Designing a nanobody against an MGMT family protein

The target was an MGMT family protein from an Anaerolineales bacterium: MSIELEQDAIVDIKERQIRYFGGAGKMLLPSRATIVALLQQIPEQKLITTDMVRRRLANQFNVQGTCPVTTKKALQAIAADNREAVAYWRVIKQNGELTGYCPGGQAQHAVLLQQEGITVEPKGKGLRVVQFRDRLVG

The starting nanobody, numbered sequentially along its chain, was: DVQLQASGGGSVQAGGSLRLSCVASQNISRLSIIGWYRQVPGSQRERVALIEVGYIRYAGSVEGRFTISRDNAKNSIYLQMNNLKPEDSAVYYCRALRARNYWGQGTQVTVSS

Folding the sequences together gives this model.
Amino acid sequence: MSIELEQDAIVDIKERQIRYFGGAGKMLLPSRATIVALLQQIPEQKLITTDMVRRRLANQFNVQGTCPVTTKKALQAIAADNREAVAYWRVIKQNGELTGYCPGGQAQHAVLLQQEGITVEPKGKGLRVVQFRDRLVG
Amino acid sequence: DVQLQASGGGSVQAGGSLRLSCVASQNISRLSIIGWYRQVPGSQRERVALIEVGYIRYAGSVEGRFTISRDNAKNSIYLQMNNLKPEDSAVYYCRALRARNYWGQGTQVTVSS
């Protein structure tokens, strides 16, 4: 069960997290609503990676970083029930692999991408978008 | 823009049935999400049913009683509502997603005890 936040939170980066974020400072724990608003900006036939999501939110909130765990939980919650009816399938992993966060996993994620004309291919045990960098938002 | 025209609402006694229709101005076969939401005054719109490509989602309160469907040839989306209850009374809105979200004007459903 994914536990997503109802409200954004900004917290201190803990000692053990400093190396991951490249420095001390604050990090954003994004709410579901914040992630939904970002997804609504992604045009048809364009994609965003999970690391790009975190970078955009860190810049938007003027913080050192965005919590990867909380971001993943929000994305999973949105894809699981999609009550906001957003194009959650336009989010992919950093290397172009499909997240498969929707109930039908990567197979259903691929169907949604293919409806927009985005080609996927096998990669290892999973699926990835063919030439995904050509589809990334700027 | 996609224009959505909802119809089929009305008054019915509890246990009855209604079928809502929504006609789109554009080819619905290319829409990524189509669905129905409902709203009572003073509340936010809530999702009733959605069609994604290859997957259909229902609110728990209507599952088993409501059926969403589409007819691409008629550019139409339907909501078959069976075994209606007074708590189903609301304005029902159809919705579509492609470049952005589009909403129909709504159709009133009133279920009396």
């Amino acid at each position: 069960m994914s536990i997503e936040l109802e409200q954004d939170a900004i917290v201190d980066i803990k000692e053990r997290q400093i190396r991951y974020f490249g420095g001390a400072g604050k990090m954003l724990l994004p709410s579901r609503a914040t992630i939904v608003a970002l997804l609504q900006q992604i045009p048809e036939q364009k994609l965003i990676t999970t690391d790009m999501v975190r970078r955009r939110l860190a810049n938007q909130f003027n913080v050192q970083g965005t919590c990867p765990v909380t971001t993943k939980k929000a994305l999973q919650a949105i894809a699981a029930d999609n009550r906001e009816a957003v194009a959650y399938w336009r989010v992919i992993k950093q290397n172009g692999e499909l997240t498969g966060y929707c109930p039908g996993g990567q197979a259903q994620h691929a169907v949604l991408l293919q409806q927009e004309g985005i080609t996927v291919e096998p990669k290892g045990k999973g699926l990835r978008v063919v030439q995904f960098r050509d589809r990334l938002v700027g | 823009d996609v224009q959505l025209q909802a119809s089929g609402g009305g008054s019915v006694q509890a246990g009855g049935s209604l079928r809502l229709s929504c006609v789109a101005s554009q080819n619905i076969s290319r829409l990524s999400i189509i669905g129905w939401y409902r709203q009572v005054p003073g509340s936010q719109r809530e999702r009733v049913a959605l069609i994604e490509v290859g997957y259909i989602r229902y609110a728990g309160s209507v599952e088993g009683r409501f059926t969403i469907s589409r007819d691409n040839a008629k550019n139409s989306i339907y909501l078959q509502m069976n075994n209606l209850k007074p708590e189903d009374s609301a304005v029902y809105y159809c919705r579509a997603l492609r470049a952005r979200n589009y909403w129909g004007q709504g159709t009133q459903v009133t279920v009396s005890s």

All structures and binding outcomes below were predicted by computation, and none was measured.

Once S29N/L31H/I33F was introduced, binding was expected to fall far below that of the starting design, which remained the parent. In the binder's CDR1, Ser29 had formed a backbone hydrogen bond with target Gln115, Leu31 had grazed the same residue, and Ile33 had rested against target Ala85 and Trp89. The mutant could not be placed reliably on the target. A phenyl ring may have been too bulky at position 33, although any of the swaps could have been responsible.

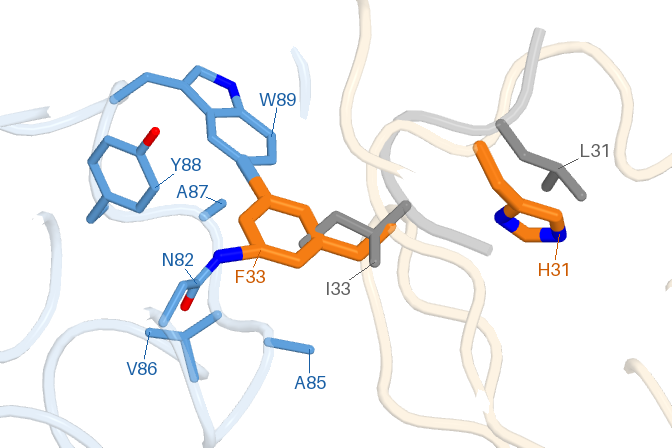
I33F and L31H near target Ala85 and Trp89, with old side chains in gray, new ones in orange and target residues in blue. The close-ups each come from a single predicted structure, whose polar contacts are dashed; some don't hold up in repeat predictions, and the text doesn't count them.

With S32I/L97F/N101S, predicted affinity rose, and this mutant became the parent. Ser32 in CDR1 had touched only target Trp89, whereas Ile32 also reached Gln115 and Glu116. In CDR3, Phe97 kept the leucine's contact with target Ala87 and added Trp89, while Ser101 gave up a faint contact with Ala85. Binder Arg95 and Arg98 also gained hydrogen bonds to the target backbone. Fuller nonpolar cover around the tryptophan was a plausible cause, though the swaps were not tested separately.

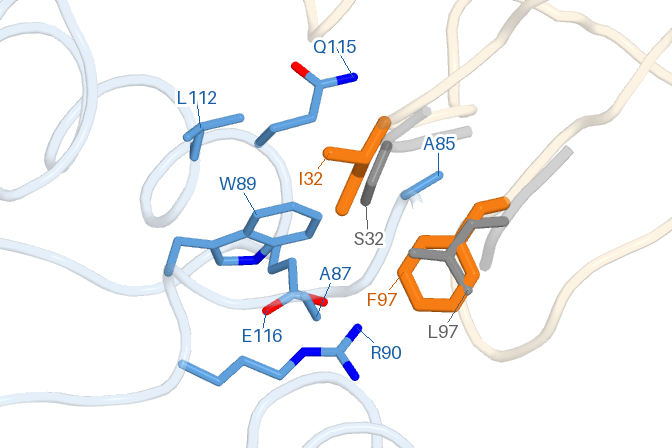
L97F and S32I with target Ala87, Trp89, Gln115 and Glu116.

The next mutant, E52A/Y55I, was predicted to weaken affinity greatly and was set aside. In CDR2, Glu52 had hydrogen-bonded to target Asn82 and Tyr88, and Tyr55 had lain against target Pro103. Alanine cannot make those side-chain bonds, and isoleucine lacks the flat ring that stacks well on proline. Either loss might explain why no dependable complex emerged.

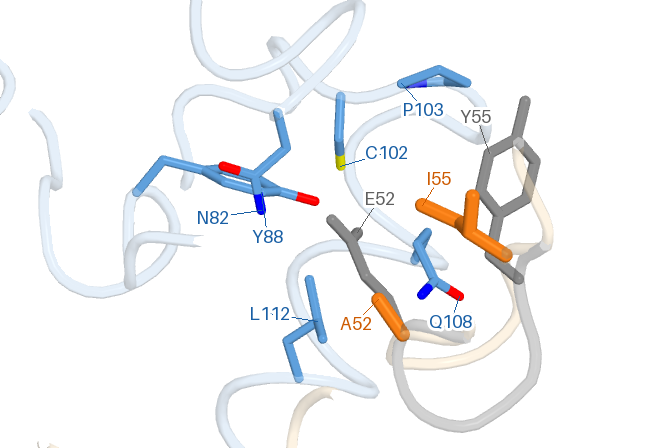
E52A and Y55I, overlaid on the parent's pose, near target Asn82, Tyr88 and Pro103.

For L50M/E52S/F97Y, the modelled interface bound far worse, so the parent stood. The swaps altered CDR2 Leu50, which met target Ala85, shortened Glu52, and added a hydroxyl to the ring beside target Ala87 and Trp89. The binding position became uncertain. Serine can form hydrogen bonds, but it was probably too short to reach both of the glutamate's partners.

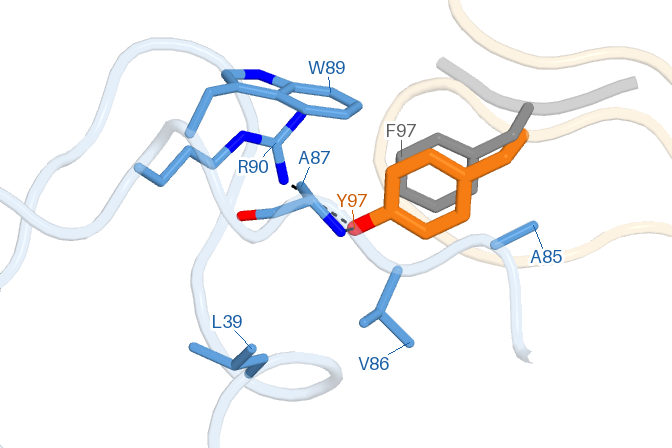
F97Y beside target Ala85, Ala87 and Trp89.

According to the structural model, S29R/E52I sharply decreased binding, and it was discarded. Arginine put a long, charged side chain where Ser29 had approached target Gln115, and isoleucine offered nothing polar to target Asn82 and Tyr88. Again no clear binding mode was found, which added to the suspicion that the Glu52 carboxylate mattered.

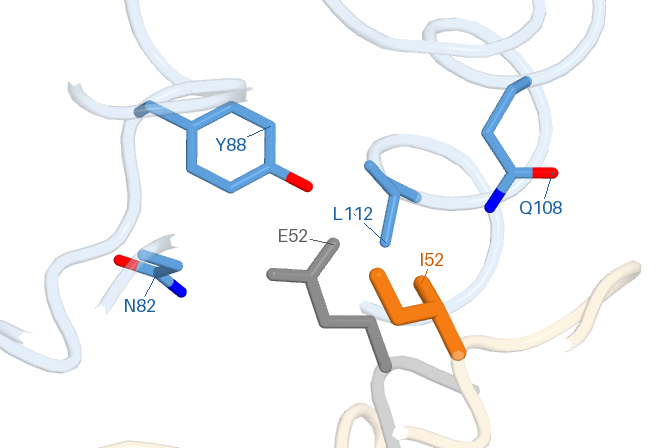
E52I among target Asn82, Tyr88, Gln108 and Leu112.

Once L31R/I32L was applied, binding was expected to drop well below that of the parent, which was kept. Leu31 had made only a glancing contact with target Gln115, while Ile32 had spanned Trp89, Gln115 and Glu116. The mutant had no trustworthy placement. The added charge or leucine's different branching might have disturbed CDR1, but the contacts could not distinguish these possibilities.

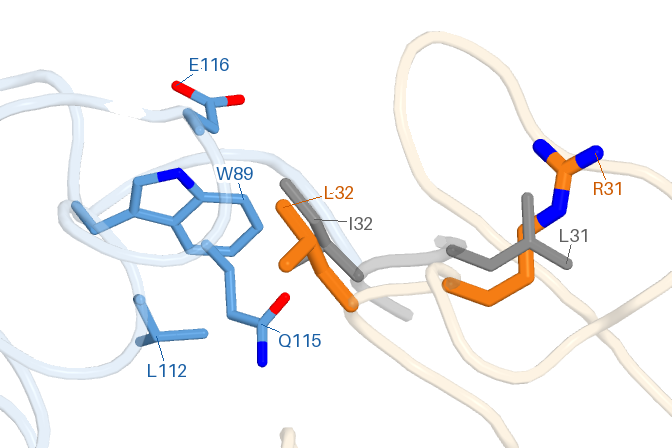
I32L and L31R near target Trp89, Gln115 and Glu116.

With R57M/R98G, predicted affinity fell steeply, and the parent was unchanged. Arg57 in CDR2 had hydrogen-bonded to target Tyr88 and the backbone of Ala79 and Ala80, whereas methionine merely brushed Ala80 and Pro103. Arg98 had formed a salt bridge with target Glu44 and hydrogen bonds with Arg90 and Gln115, and glycine kept no lasting contact. Removing both sets of polar interactions together probably accounted for the decline.

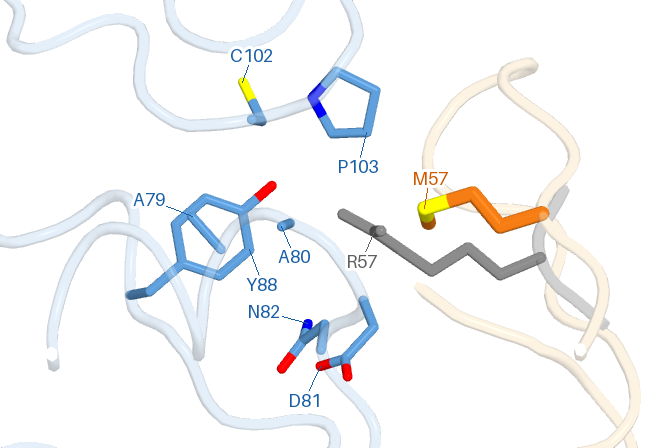
R57M with target Ala79, Ala80, Tyr88 and Pro103.

The mutant L31F/G54D improved predicted affinity and became the new parent. Phe31 skimmed target Gln115 just as leucine had, and Asp54 in CDR2 lightly met target Val111, where glycine had made no stable contact. Binder Tyr37 and Arg95 each lost a hydrogen bond to the target backbone. These contacts did not explain the gain, although replacing a flexible glycine might have steadied the loop.

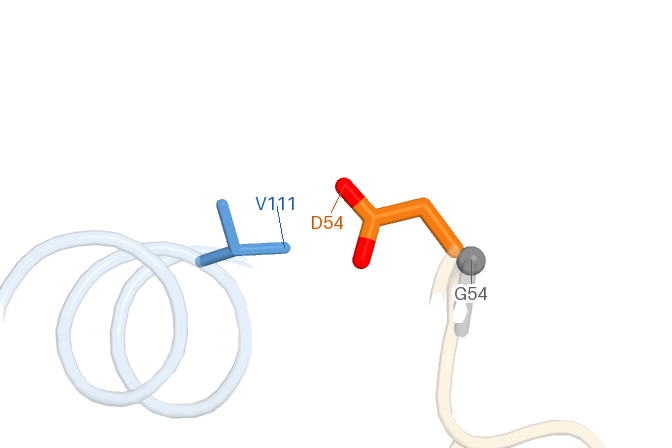
G54D beside target Val111.

For R30H/R57E, the interface was predicted to bind worse, and the swaps were dropped. Position 30 in CDR1 stayed marginal to target Gln115. Glu57 found a hydrogen bond to the backbone of target Asn82, but lost the arginine's bonds to Ala79, Ala80 and Tyr88 and brought a negative charge close to target Asp81. That repulsion and the lost bonds may have outweighed gains elsewhere, including a salt bridge from framework Arg47 to Asp81.

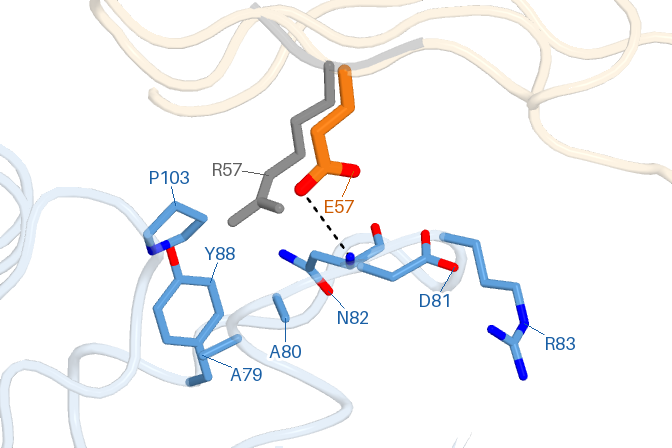
R57E near target Ala79, Ala80, Asp81, Asn82 and Tyr88.

According to the model, R30H/Y55G/R98L greatly reduced binding, leaving the parent in place. Besides changing the peripheral Arg30, it removed the Tyr55 ring from target Pro103 and Gln108 and the positive charge that had paired with target Glu44. No convincing complex was obtained. Leucine retains some of arginine's bulk but cannot form a salt bridge, which may have contributed along with the missing ring.

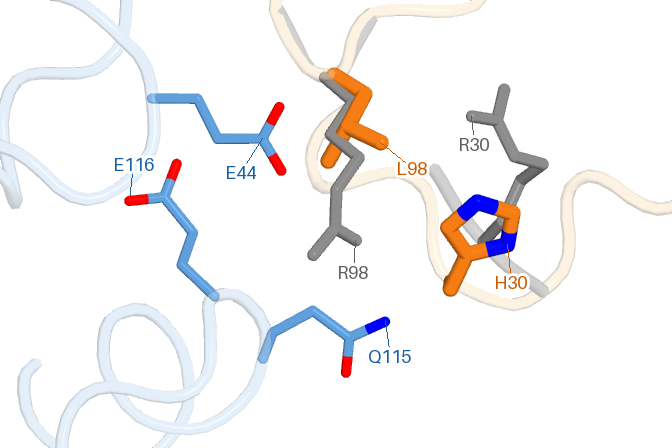
R98L and R30H, overlaid on the parent's pose, near target Glu44, Gln115 and Glu116.

Once I32S/I33V/A99G was made, binding was expected to decrease, and the parent was retained. Ser32 still touched target Trp89 and now hydrogen-bonded to Gln115, but no longer reached Glu116. Val33 kept Trp89 and lost Ala85, and Gly99 in CDR3 lost a slight contact with target Glu44. All the side chains had shrunk, and new hydrogen bonds apparently did not make up for the thinner packing.

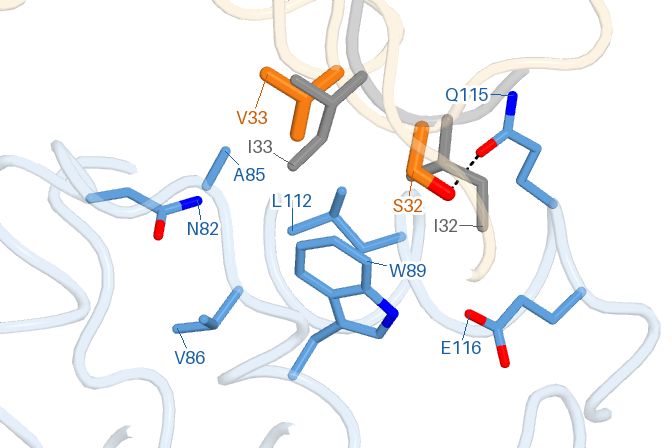
I32S and I33V with target Ala85, Trp89, Gln115 and Glu116.

With R57D/F97Y, computed affinity fell a long way, so neither swap was kept. The mutant had no well-defined position on the target. Aspartate, like glutamate before it, would have set a negative charge near target Asp81 and could not donate arginine's hydrogen bonds. The extra hydroxyl near target Ala87 and Trp89 was also suspect, since Tyr97 had appeared in an earlier poor mutant.

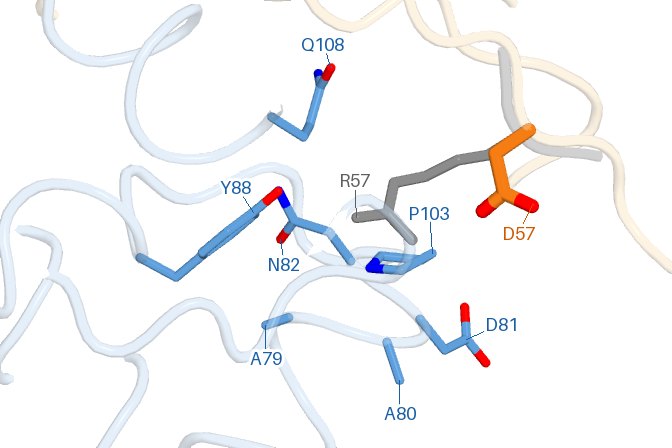
R57D near target Ala79, Ala80, Asp81 and Tyr88.

The combination I32S/D54G/F97L, which restored three starting residues, weakened predicted affinity severely and was not adopted. Ser32 held only target Trp89, Gly54 grazed Gln108 instead of Val111, and Leu97 made only faint contacts with Ala85, Ala87 and Trp89. Binder Arg98 also lost its bond to the backbone of target Gln115. The result supported the earlier swaps as a group, and it was the second decline to accompany a return to Ser32.

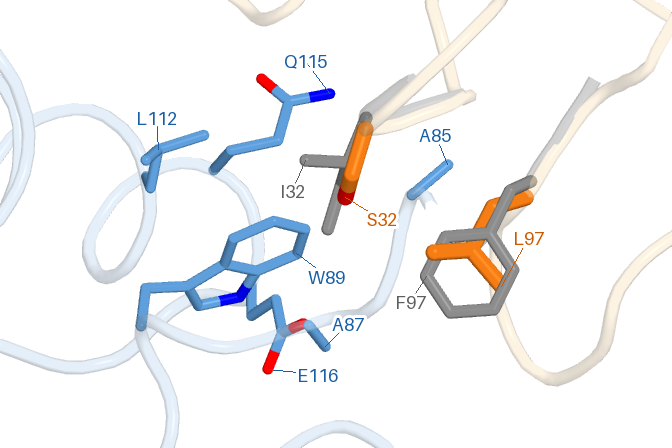
I32S and F97L near target Ala87, Trp89, Gln115 and Glu116.

For I33T/E52Y, the modelled interface bound much worse, and the parent stayed. Threonine put a hydroxyl into the nonpolar contact with target Ala85 and Trp89, while tyrosine put a large ring where glutamate had bonded to Asn82 and Tyr88. The complex could not be modelled with confidence. Although tyrosine can hydrogen-bond, its shape and lack of charge probably made it a poor substitute.

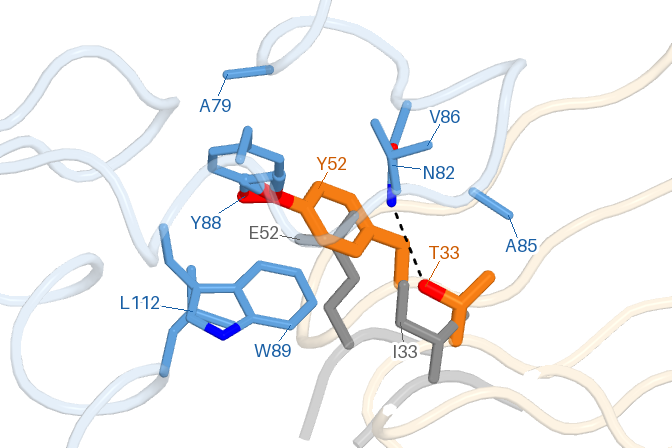
E52Y and I33T with target Asn82, Ala85, Tyr88 and Trp89.

According to the model, R30N/E52F decreased binding drastically, and it too was discarded. No reliable arrangement was found. Because Arg30 had scarcely met target Gln115, the likelier cause was the loss of the Glu52 hydrogen bonds, for which a phenyl ring beside target Tyr88 seemed no replacement.

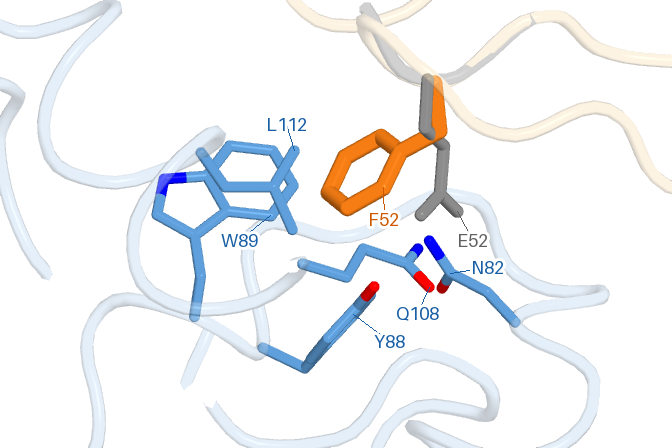
E52F, overlaid on the parent's pose, near target Asn82 and Tyr88.

Once S29A/Y55Q/A99V was introduced, binding was expected to fall far short of the parent, which was kept. Ala29 lost the backbone hydrogen bond to target Gln115, and Gln55 retained contact with target Gln108 but not Pro103. Val99 pressed more closely against target Glu44, though a nonpolar group offers little to a carboxylate. The loss of the ring against the proline may have mattered, as with the other replacements of Tyr55.

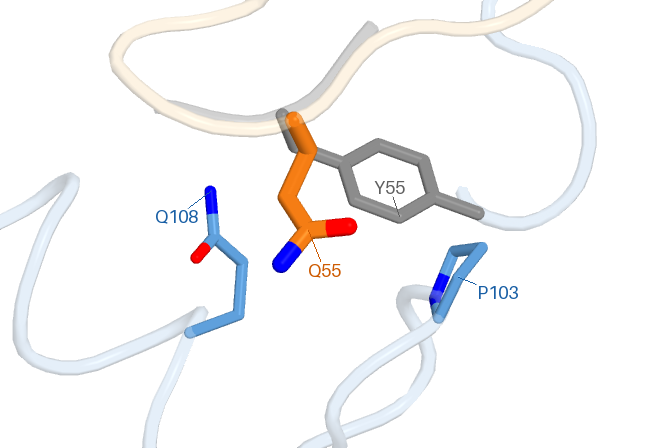
Y55Q beside target Pro103 and Gln108.

With F97I/A99S, predicted affinity rose, and the mutant became the parent. Ile97 gave up the ring's contacts with target Ala87 and Trp89 and only brushed Ala85, while Ser99 stayed in light contact with Glu44. In the framework, Tyr37 regained its hydrogen bond to the backbone of target Arg83, and Arg47 formed a salt bridge with Asp81. Binder Arg95 and Arg98 each lost a hydrogen bond. The local contacts did not explain the gain, which may have come from a shift in how the framework sat.

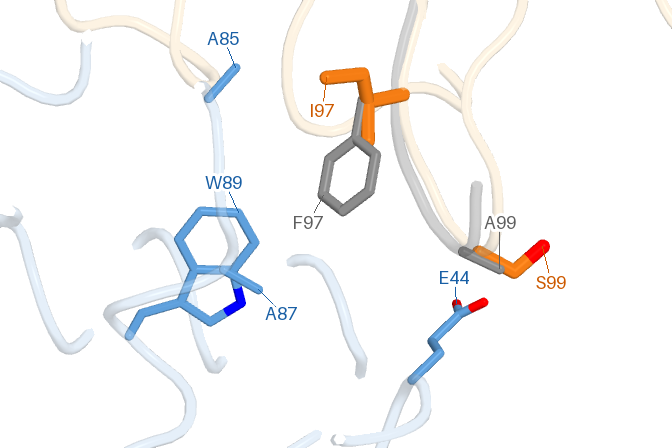
F97I and A99S near target Glu44, Ala85, Ala87 and Trp89.

The mutant R57T/I97F left predicted affinity about as it was, and the parent was retained. Thr57 made no persistent contact, and the salt bridge from binder Arg47 to target Asp81 disappeared. Phe97 again lay against target Ala87 and Trp89, and binder Arg95 met Ala85. The added packing may have offset the losses, but in any case the Arg57 hydrogen bonds appeared dispensable in this setting.

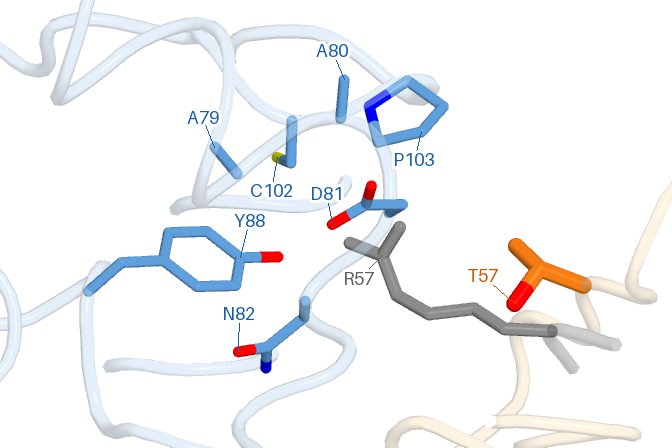
R57T near target Ala79, Ala80, Asn82 and Tyr88.

The best design overall carried L31F/S32I/G54D/L97I/A99S/N101S. It was predicted to bind far better than the starting nanobody, with a confidently modelled interface in which Asp54 hydrogen-bonded to target Gln108.

Its sequence was: DVQLQASGGGSVQAGGSLRLSCVASQNISRFIIIGWYRQVPGSQRERVALIEVDYIRYAGSVEGRFTISRDNAKNSIYLQMNNLKPEDSAVYYCRAIRSRSYWGQGTQVTVSS

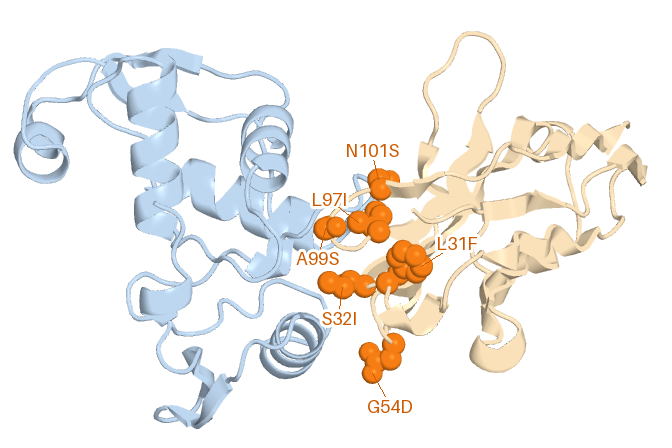
The whole final complex, with the target in pale blue, the binder in pale orange and side chains that differ from the start as orange spheres.

Taken together, the predictions favored a binder that combined nonpolar packing with well-placed polar anchors, although every mutant carried several swaps and single contributions remained inferences. They favored isoleucine at binder positions 32 and 33 to cover target Trp89, and Tyr55 against target Pro103. Among the polar residues they favored Glu52 for target Asn82 and Tyr88, Arg98 for Glu44, Ser29 near Gln115 and Asp54 near Gln108, supported by framework Tyr37 and Arg47 at target Arg83 and Asp81. Arginine suited position 57, though threonine was tolerated alongside Phe97, and position 97 accepted either isoleucine or phenylalanine. The predictions argued against replacing Glu52, whether with small, aliphatic or aromatic residues, and against removing the Tyr55 ring or the Arg98 charge. They also disfavored smaller side chains at 32 and 33, tyrosine at 97, and an acidic residue at 57 beside the target's Asp81.